A lysine on one strand of the target, a YbaK/aminoacyl-tRNA synthetase-associated domain-containing protein from Bacteroidales, offered a positive charge among largely hydrophobic neighbours. A 93-residue minibinder was modelled against this site and mutated in successive rounds. All structures and changes in binding were predicted by computation, and none was checked by measurement.

Target sequence: MSKEFYTSEIMKGAPEEFRNEVQRMIYERLDEARIDYSRIESDPGVSMDDCLNIDRAFGIDTVKTILLTNRQKNRFWLYVTHARKPFITKEFGASLGIPRVSFADEQTMISVLGTPHGAATPFGLLRPEAADVTFVMDRDVAARDKIVITDGDPCGFIAISTNDLFRLIGRSPILIENPAEILPA

Starting binder: SVVEEFREYAKDAENRRELRRFVSSLSYEDRRELLEAFYDAAGLEPPTGKYMDDRLLAILEEVADDDGSPTLNPEAAEAVIRENEALFRAFIR

The two are predicted to dock like this:
């Protein structure tokens, strides 16, 4: 290994400066709602191995957040599942009684969630542009006390109460089962 | 053909679950190259960054199901499998 993956110490409170508008929105909304959270800064988390470093920093397994769409590209689902569970598009569709979905492209991600692929986050559902996105989460993830998700930037992560996340967003996810085994690191 | 053998193998539920492990067992470089080959064959820009495993798996599941792909056209995906016959025959074994 030629380089260690960087993570900061756990911090409270918002950053002094924001790297993008979604990040600013997220922290402003959290502070406005008086929601307790902790955060880290890190190298960009782009791989499964990177997620393990984030896991260690918080002591909480991270999730992956995926924006999905139908063949017509006119319906969207934001799906939250364990970072190391395989995602199966046909099984997702079957769980919701819809046809197989596909990954939204990056331009759609930016226009709907305001973030690139590496920074997708359920906090994106706060945006008016995401009003029609269907929020979906694995039951086992939703049952966890806390969730670790990006703060709208590829280098920022927030640990927050799962119920506080739902309260902030103003809606709870549709719960589905993802029976896949969690893949080893 | 290797495509038909792949489809027959993937009809069994246990073998379908092994497809998921197959994708995760590839090196980072092999996953990237295979995913790029699928997107190149379809004339599409390959995605970069996160979730290459899930994206590659989605394509392979679409071929296995032979039910039309929201991601790629079937002819492009099948061509890539034929071009990588040794890899897929090793998996099917």
């Amino acid at each position: 290994m030629s380089k260690e993956f960087y993570t900061s110490e756990i911090m409270k409170g918002a950053p002094e400066e924001f790297r993008n508008e979604v990040q600013r929105m997220i922290y402003e909304r959290l502070d406005e709602a008086r929601i307790d959270y902790s955060r880290i800064e890190s190298d960009p988390g782009v791989s499964m191995d990177d997620c393990l470093n984030i896991d260690r920093a918080f002591g909480i397994d991270t999730v992956k957040t995926i924006l999905l769409t139908n063949r017509q590209k006119n319906r969207f689902w934001l799906y939250v599942t364990h970072a190391r569970k395989p995602f199966i598009t046909k099984e997702f569709g079957a769980s919701l009684g819809i046809p197989r979905v596909s990954f939204a492209d990056e331009q759609t991600m930016i226009s709907v969630l305001g973030t690139p692929h590496g920074a997708a986050t359920p906090f994106g559902l706060l945006r008016p542009e995401a009003a029609d996105v269907t929020f979906v989460m694995d039951r086992d993830v939703a049952a966890r006390d806390k969730i670790v998700i990006t703060d709208g930037d590829p280098c920022g992560f927030i640990a927050i109460s799962t119920n506080d996340l739902f309260r902030l967003i103003g809606r709870s996810p549709i719960l589905i089962e993802n029976p896949a085994e969690i893949l080893p690191a | 053909s290797v495509v038909e053998e792949f489809r027959e193998y993937a009809k069994d539920a246990e073998n379908r679950r092994e497809l998921r492990r197959f994708v995760s067992s590839l090196s980072y470089e092999d996953r990237r190259e295979l995913l790029e080959a699928f997107y190149d064959a379809a004339g599409l820009e390959p995605p970069t960054g996160k979730y290459m495993d899930d994206r590659l798996l989605a394509i392979l599941e679409e071929v296995a199901d032979d039910d039309g792909s929201p991601t790629l056209n079937p002819e492009a995906a099948e061509a890539v499998i034929r071009e990588n016959e040794a890899l897929f025959r090793a998996f099917i074994r």

In the starting model, that lysine, K64, paired with binder D54 on helix 4. Binder Y51 lay against target K64 and I66, while binder D65 and D67 formed salt bridges with target R100. The starting design served as the first lead.

## Round 1: T71E

Binder T71, in a loop, only grazed target S102. Computed against the current lead, T71E was flat for binding and was not kept. The glutamate brushed target S102 and F103, and binder Y51 gained packing on target T65. The new charge had no partner, which may explain the indifference.

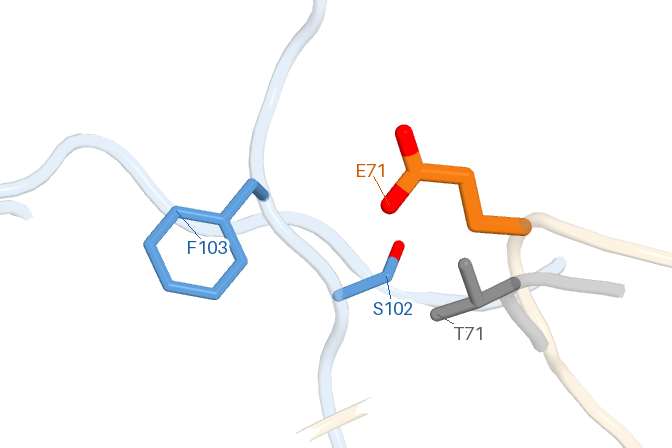
T71E beside target S102 and F103, with the old side chain in gray, the new one in orange and target residues in blue. Dashes in these pictures mark polar contacts in a single prediction; the text goes by what most predictions agree on, which may be fewer bonds.

## Round 2: D54N

Besides its salt bridge with target K64, binder D54 hydrogen-bonded to the backbone of F87 and packed against F87 and F103. Under D54N, predicted affinity fell sharply, and the complex could no longer be modelled reliably. Asparagine is nearly the same size as aspartate but neutral, so the charge pairing with K64 was probably central to the interface.

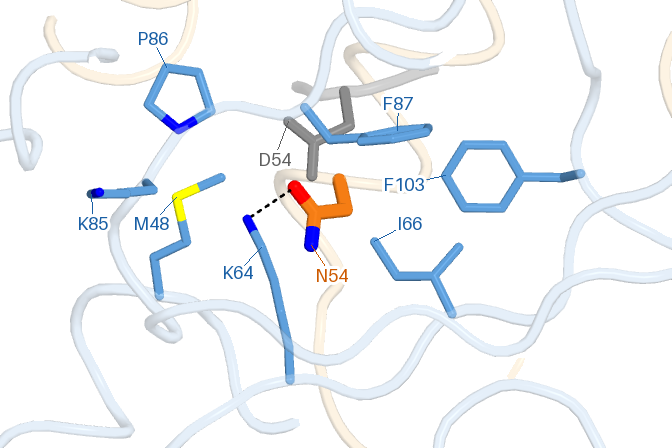
D54N among target residues including K64, F87 and F103.

## Round 3: D53G/E62R/D67S

Binder D53, on helix 4, lightly touched target M48. Binder E62, on the same helix, rested against target R100, and loop residue D67 formed a salt bridge with it. When D53G/E62R/D67S was introduced, the predicted complex was far weaker, with no dependable binding geometry. Removing two acids near R100 and adding an arginine could create repulsion, and glycine could loosen the helix, but these effects could not be separated.

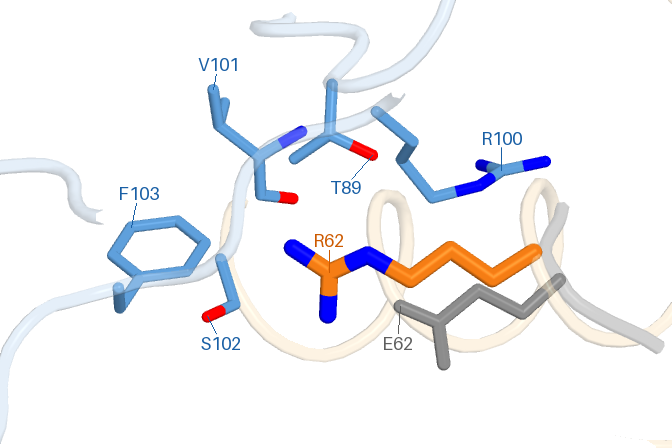
E62R near target R100, with the variant laid onto the earlier design's pose.

## Round 4: A58Y

Binder A58, on helix 4, made only glancing contact with target T89 and F103. Incorporating A58Y reduced predicted affinity and left the binder's placement uncertain. The aromatic ring may have been too large for the space between the helix and the target.

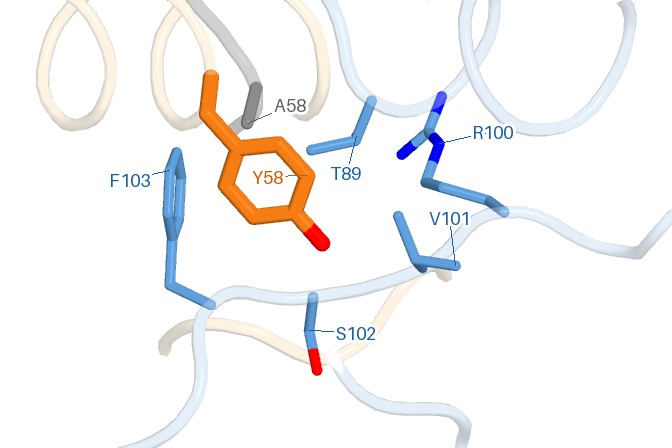
A58Y near target T89 and F103.

## Round 5: E61Y

Binder E61, also on helix 4, sat just within reach of target I88 and R100. E61Y weakened binding in the prediction. The tyrosine packed against I88 and binder K50 gained target G45, but binder R20 lost I88 and binder Y51 lost target I66. The ring seemed to gain its contact at the expense of others, while also removing a negative charge near R100.

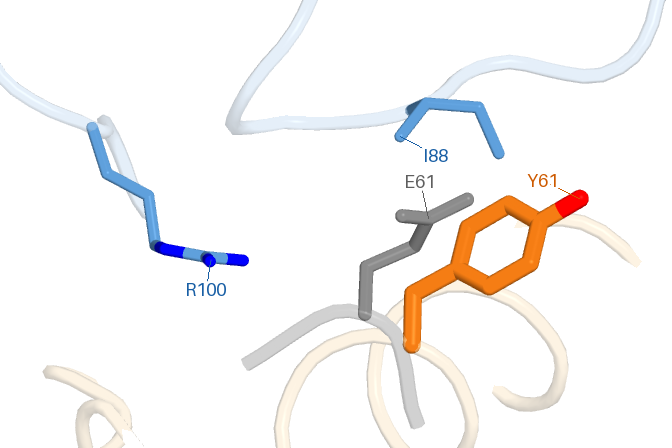
E61Y beside target I88 and R100.

## Round 6: D65L

From helix 4, binder D65 formed salt bridges with target K90 and R100. The computed effect of D65L was negative for binding. Leucine merely skimmed K90. New contacts appeared, including hydrogen bonds from binder G49 to target V46 and from binder E61 to target T89, but they apparently could not replace an acid between two basic side chains.

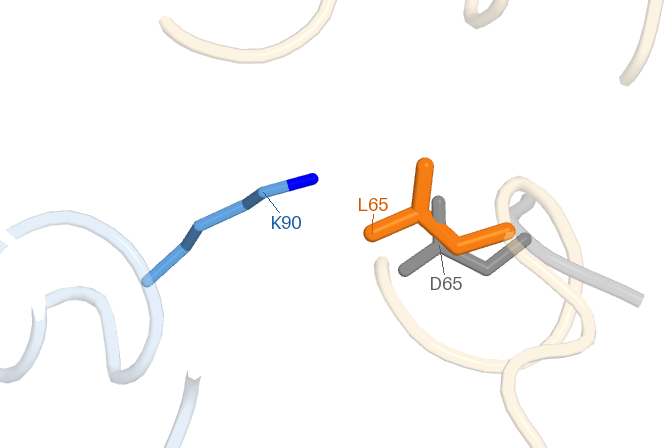
D65L beside target K90, with the old binder laid onto the new pose.

## Round 7: E61R

The current lead still carried E61, with its faint contacts to target I88 and R100. Under E61R, predicted affinity dropped steeply, and no trustworthy arrangement of the complex emerged. Tyrosine and arginine both added bulk and removed the acid. Arginine also brought a positive charge near R100, which may explain its larger penalty.

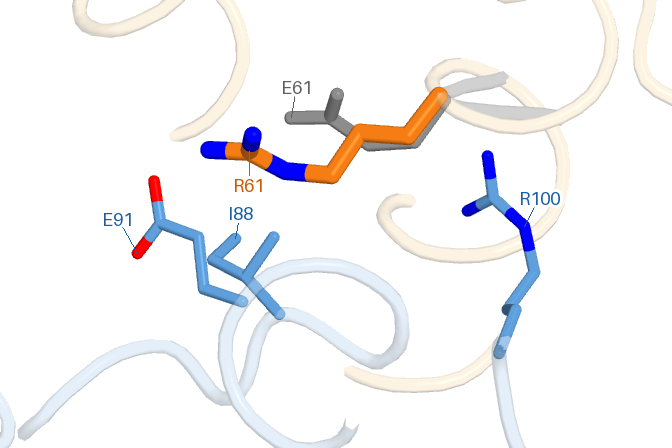
E61R near target I88, E91 and R100, with the variant laid onto the earlier design's pose.

## Round 8: T48K

Binder T48, in the loop before helix 4, had no persistent contact with the target. With T48K introduced, the modelled complex was tighter, and this design became the current lead. The lysine reached the fringes of target E106 and H117. Attraction to E106 may have helped, although such light contacts did not establish the cause.

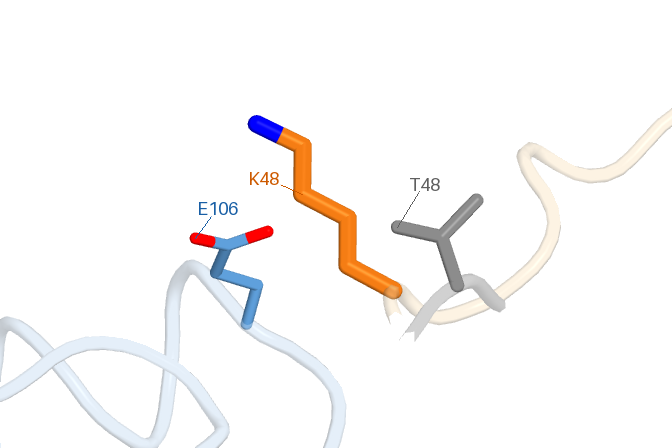
T48K near target E106.

## Round 9: D53E

Binder D53 lay at the edge of target M48. Incorporating D53E left predicted affinity essentially unaltered, and the mutation was set aside. The longer side chain packed against M48, but with the charge preserved, this extra contact seemed to matter little.

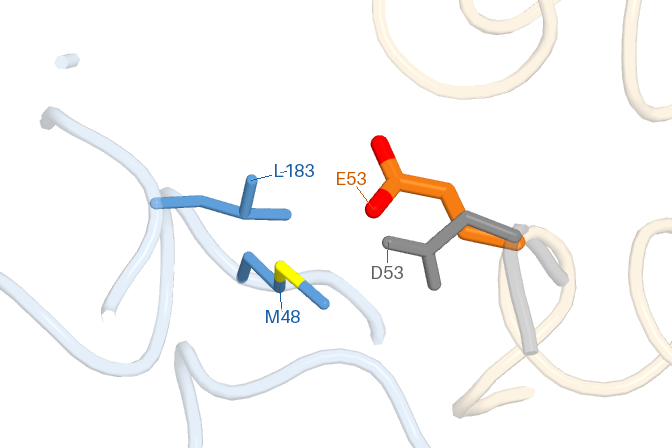
D53E near target M48 and L183.

## Round 10: K50R/S69P/F91L

Binder loop residue K50 packed on target G118 and hydrogen-bonded to its backbone. Binder S69, in another loop, grazed target R71, and F91, on helix 6, had no lasting target contact. K50R/S69P/F91L was predicted to weaken binding.

R50 instead bonded to the backbone of target V63 and lay against F157. P69 packed on target R71 and S102 and made a backbone hydrogen bond to R100, while L91 remained unengaged. Target R100 also exchanged its salt bridge with binder D67 for one with E62. This rearrangement may have been costly, but no single mutation could be blamed.

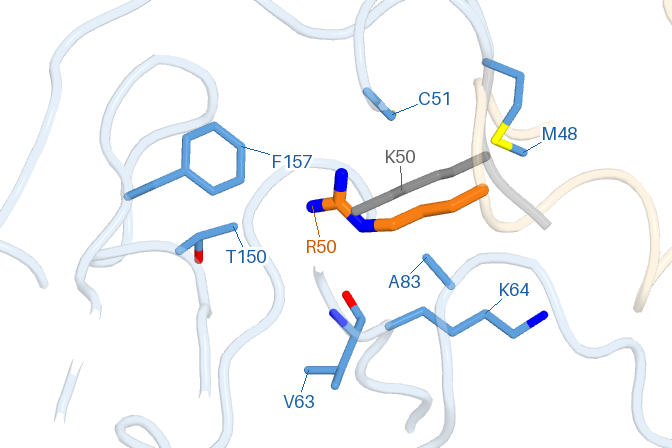
K50R among target residues including V63 and F157, with the old binder laid onto the new pose.

## Round 11: Y28E/R31K/K50R

Binder Y28 and R31, on helix 3, had no regular contact with the target, while K50 still engaged target G118. Computed against the current lead, Y28E/R31K/K50R was positive for binding, and all three mutations were carried forward alongside T48K.

E28 brushed target S47, K31 stayed clear, and R50 packed on and hydrogen-bonded to the backbones of target G45 and G118. Binder D67 gained a salt bridge with target K90. Arginine suits exposed backbone carbonyls, but K50R had now appeared in both a losing and a winning combination, so its own contribution remained unresolved.

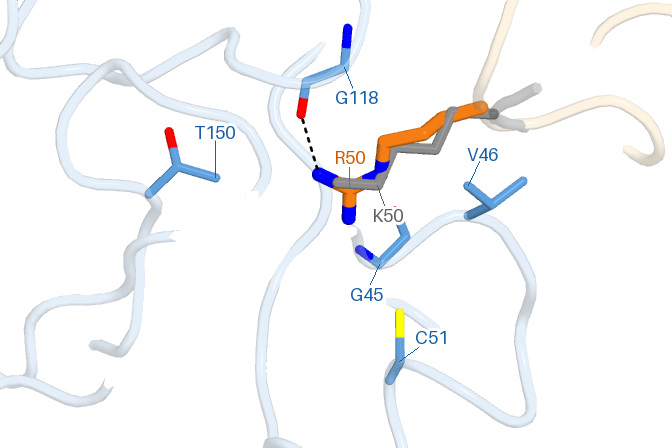
K50R among target residues including G45 and G118.

## Round 12: T71E

In the new lead, binder T71 still made only slight contact with target S102. Under T71E, predicted affinity this time moved downward. E71 formed a salt bridge with target K73 and packed on S102. Binder K48 gained packing on target H117 and D54 on F103, but binder P70 lost target R100. The contacts did not clearly explain the decline, and glutamate had helped in neither background.

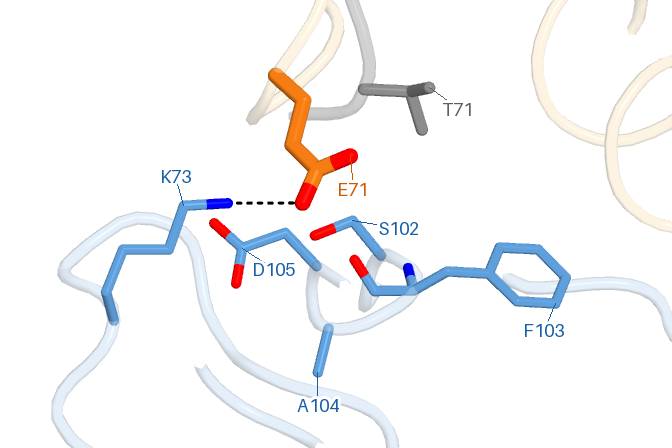
T71E near target K73, S102 and F103.

## Round 13: L57N

Binder L57, on helix 4, packed against target I88. When L57N was introduced, the predicted complex was tighter, and the variant became the current lead. Asparagine kept no stable target contact, while binder R20 regained packing on target P86 and lost its salt bridge with E91. A smaller, polar residue may have let the neighbouring groups settle better, though the contacts offered no clear explanation.

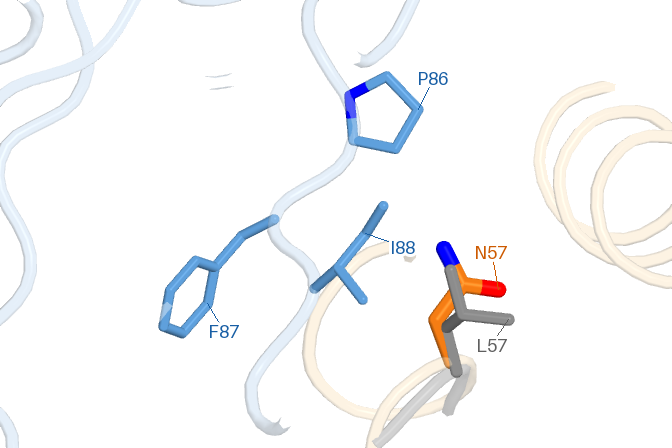
L57N beside target P86, F87 and I88.

## Round 14: R55E

Binder R55, on helix 4, lay against target F103. Incorporating R55E made no appreciable difference to predicted affinity, so arginine was retained. Glutamate also packed on F103, suggesting that this contact depended more on the side chain's aliphatic portion than on its charge. Binder K48 gained a backbone hydrogen bond to target H117, while binder Y51 lost its contacts with target T65 and I66.

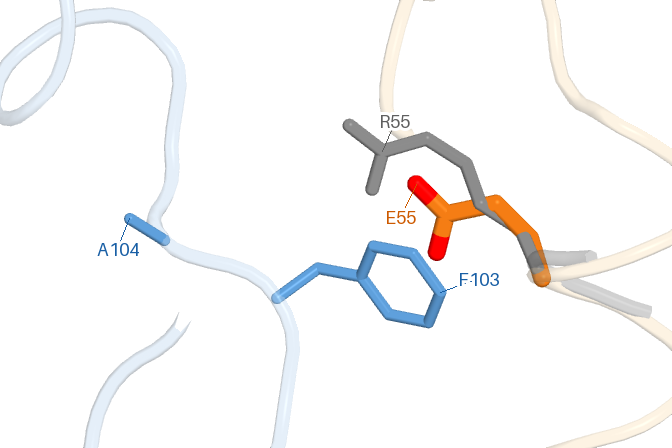
R55E beside target F103 and A104.

## Round 15: R20E/Y51F/D65N

Binder R20, on helix 2, packed against target P86 and I88. Binder loop residue Y51 lay on target K64 and I66 and hydrogen-bonded to the T65 backbone, and binder D65 paired with target R100. R20E/Y51F/D65N greatly weakened predicted binding.

E20 preserved the packing, but F51, lacking the hydroxyl, retained only K64. N65 scarcely reached R100, and binder D67 lost its salt bridge with target K90. Losing the charge at position 65 was consistent with the D65L result, although the three mutations were not isolated.

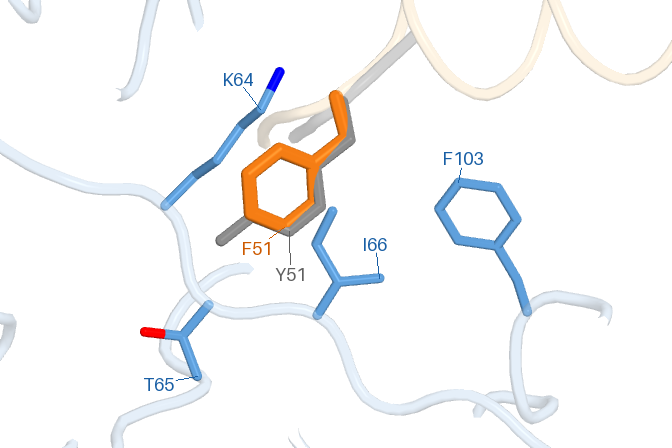
Y51F beside target K64, T65, I66 and F103.

## The final design

The best design, from round 13, carried Y28E/R31K/T48K/K50R/L57N. It was predicted to bind far better than the starting design, with a confidently modelled interface.

Final binder: SVVEEFREYAKDAENRRELRRFVSSLSEEDKRELLEAFYDAAGLEPPKGRYMDDRLNAILEEVADDDGSPTLNPEAAEAVIRENEALFRAFIR

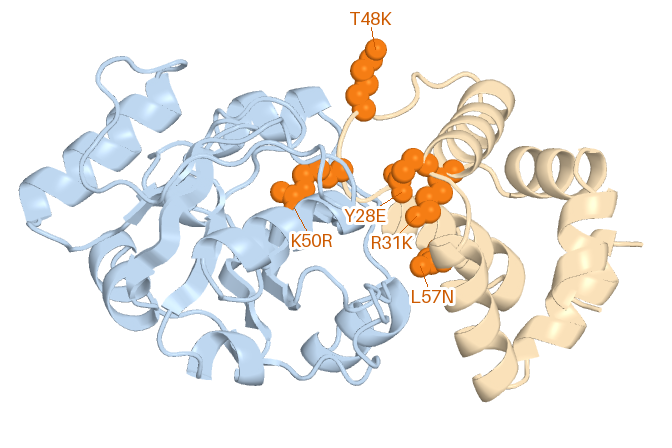
The whole final complex, with the target in pale blue, the binder in pale orange and side chains that differ from the start as orange spheres.

The predictions favored acidic binder residues facing the target's basic side chains, above all D54 against K64 and D65 against R100. Binder E62 beside R100 and D67 bridging K90 and R100 fitted this pattern, although they were changed only in combination. Binder E61 was also best left acidic.

Around these charges, the final model placed binder Y51 against target K64, T65 and I66, R50 against the G45 and G118 backbones, and P70 against R100 and S102. Long side chains at binder positions 20 and 55 packed on target P86/I88 and F103, respectively, with either charge. Lysine was favored over threonine at binder position 48 and asparagine over leucine at 57, while 53 accepted either acid.

The predictions argued against neutralizing binder D54 or D65, adding positive charge near target R100, placing tyrosine at binder positions 58 or 61, and using glutamate at 71. Preserving the central charge pairs appeared to matter more than adding contacts around them.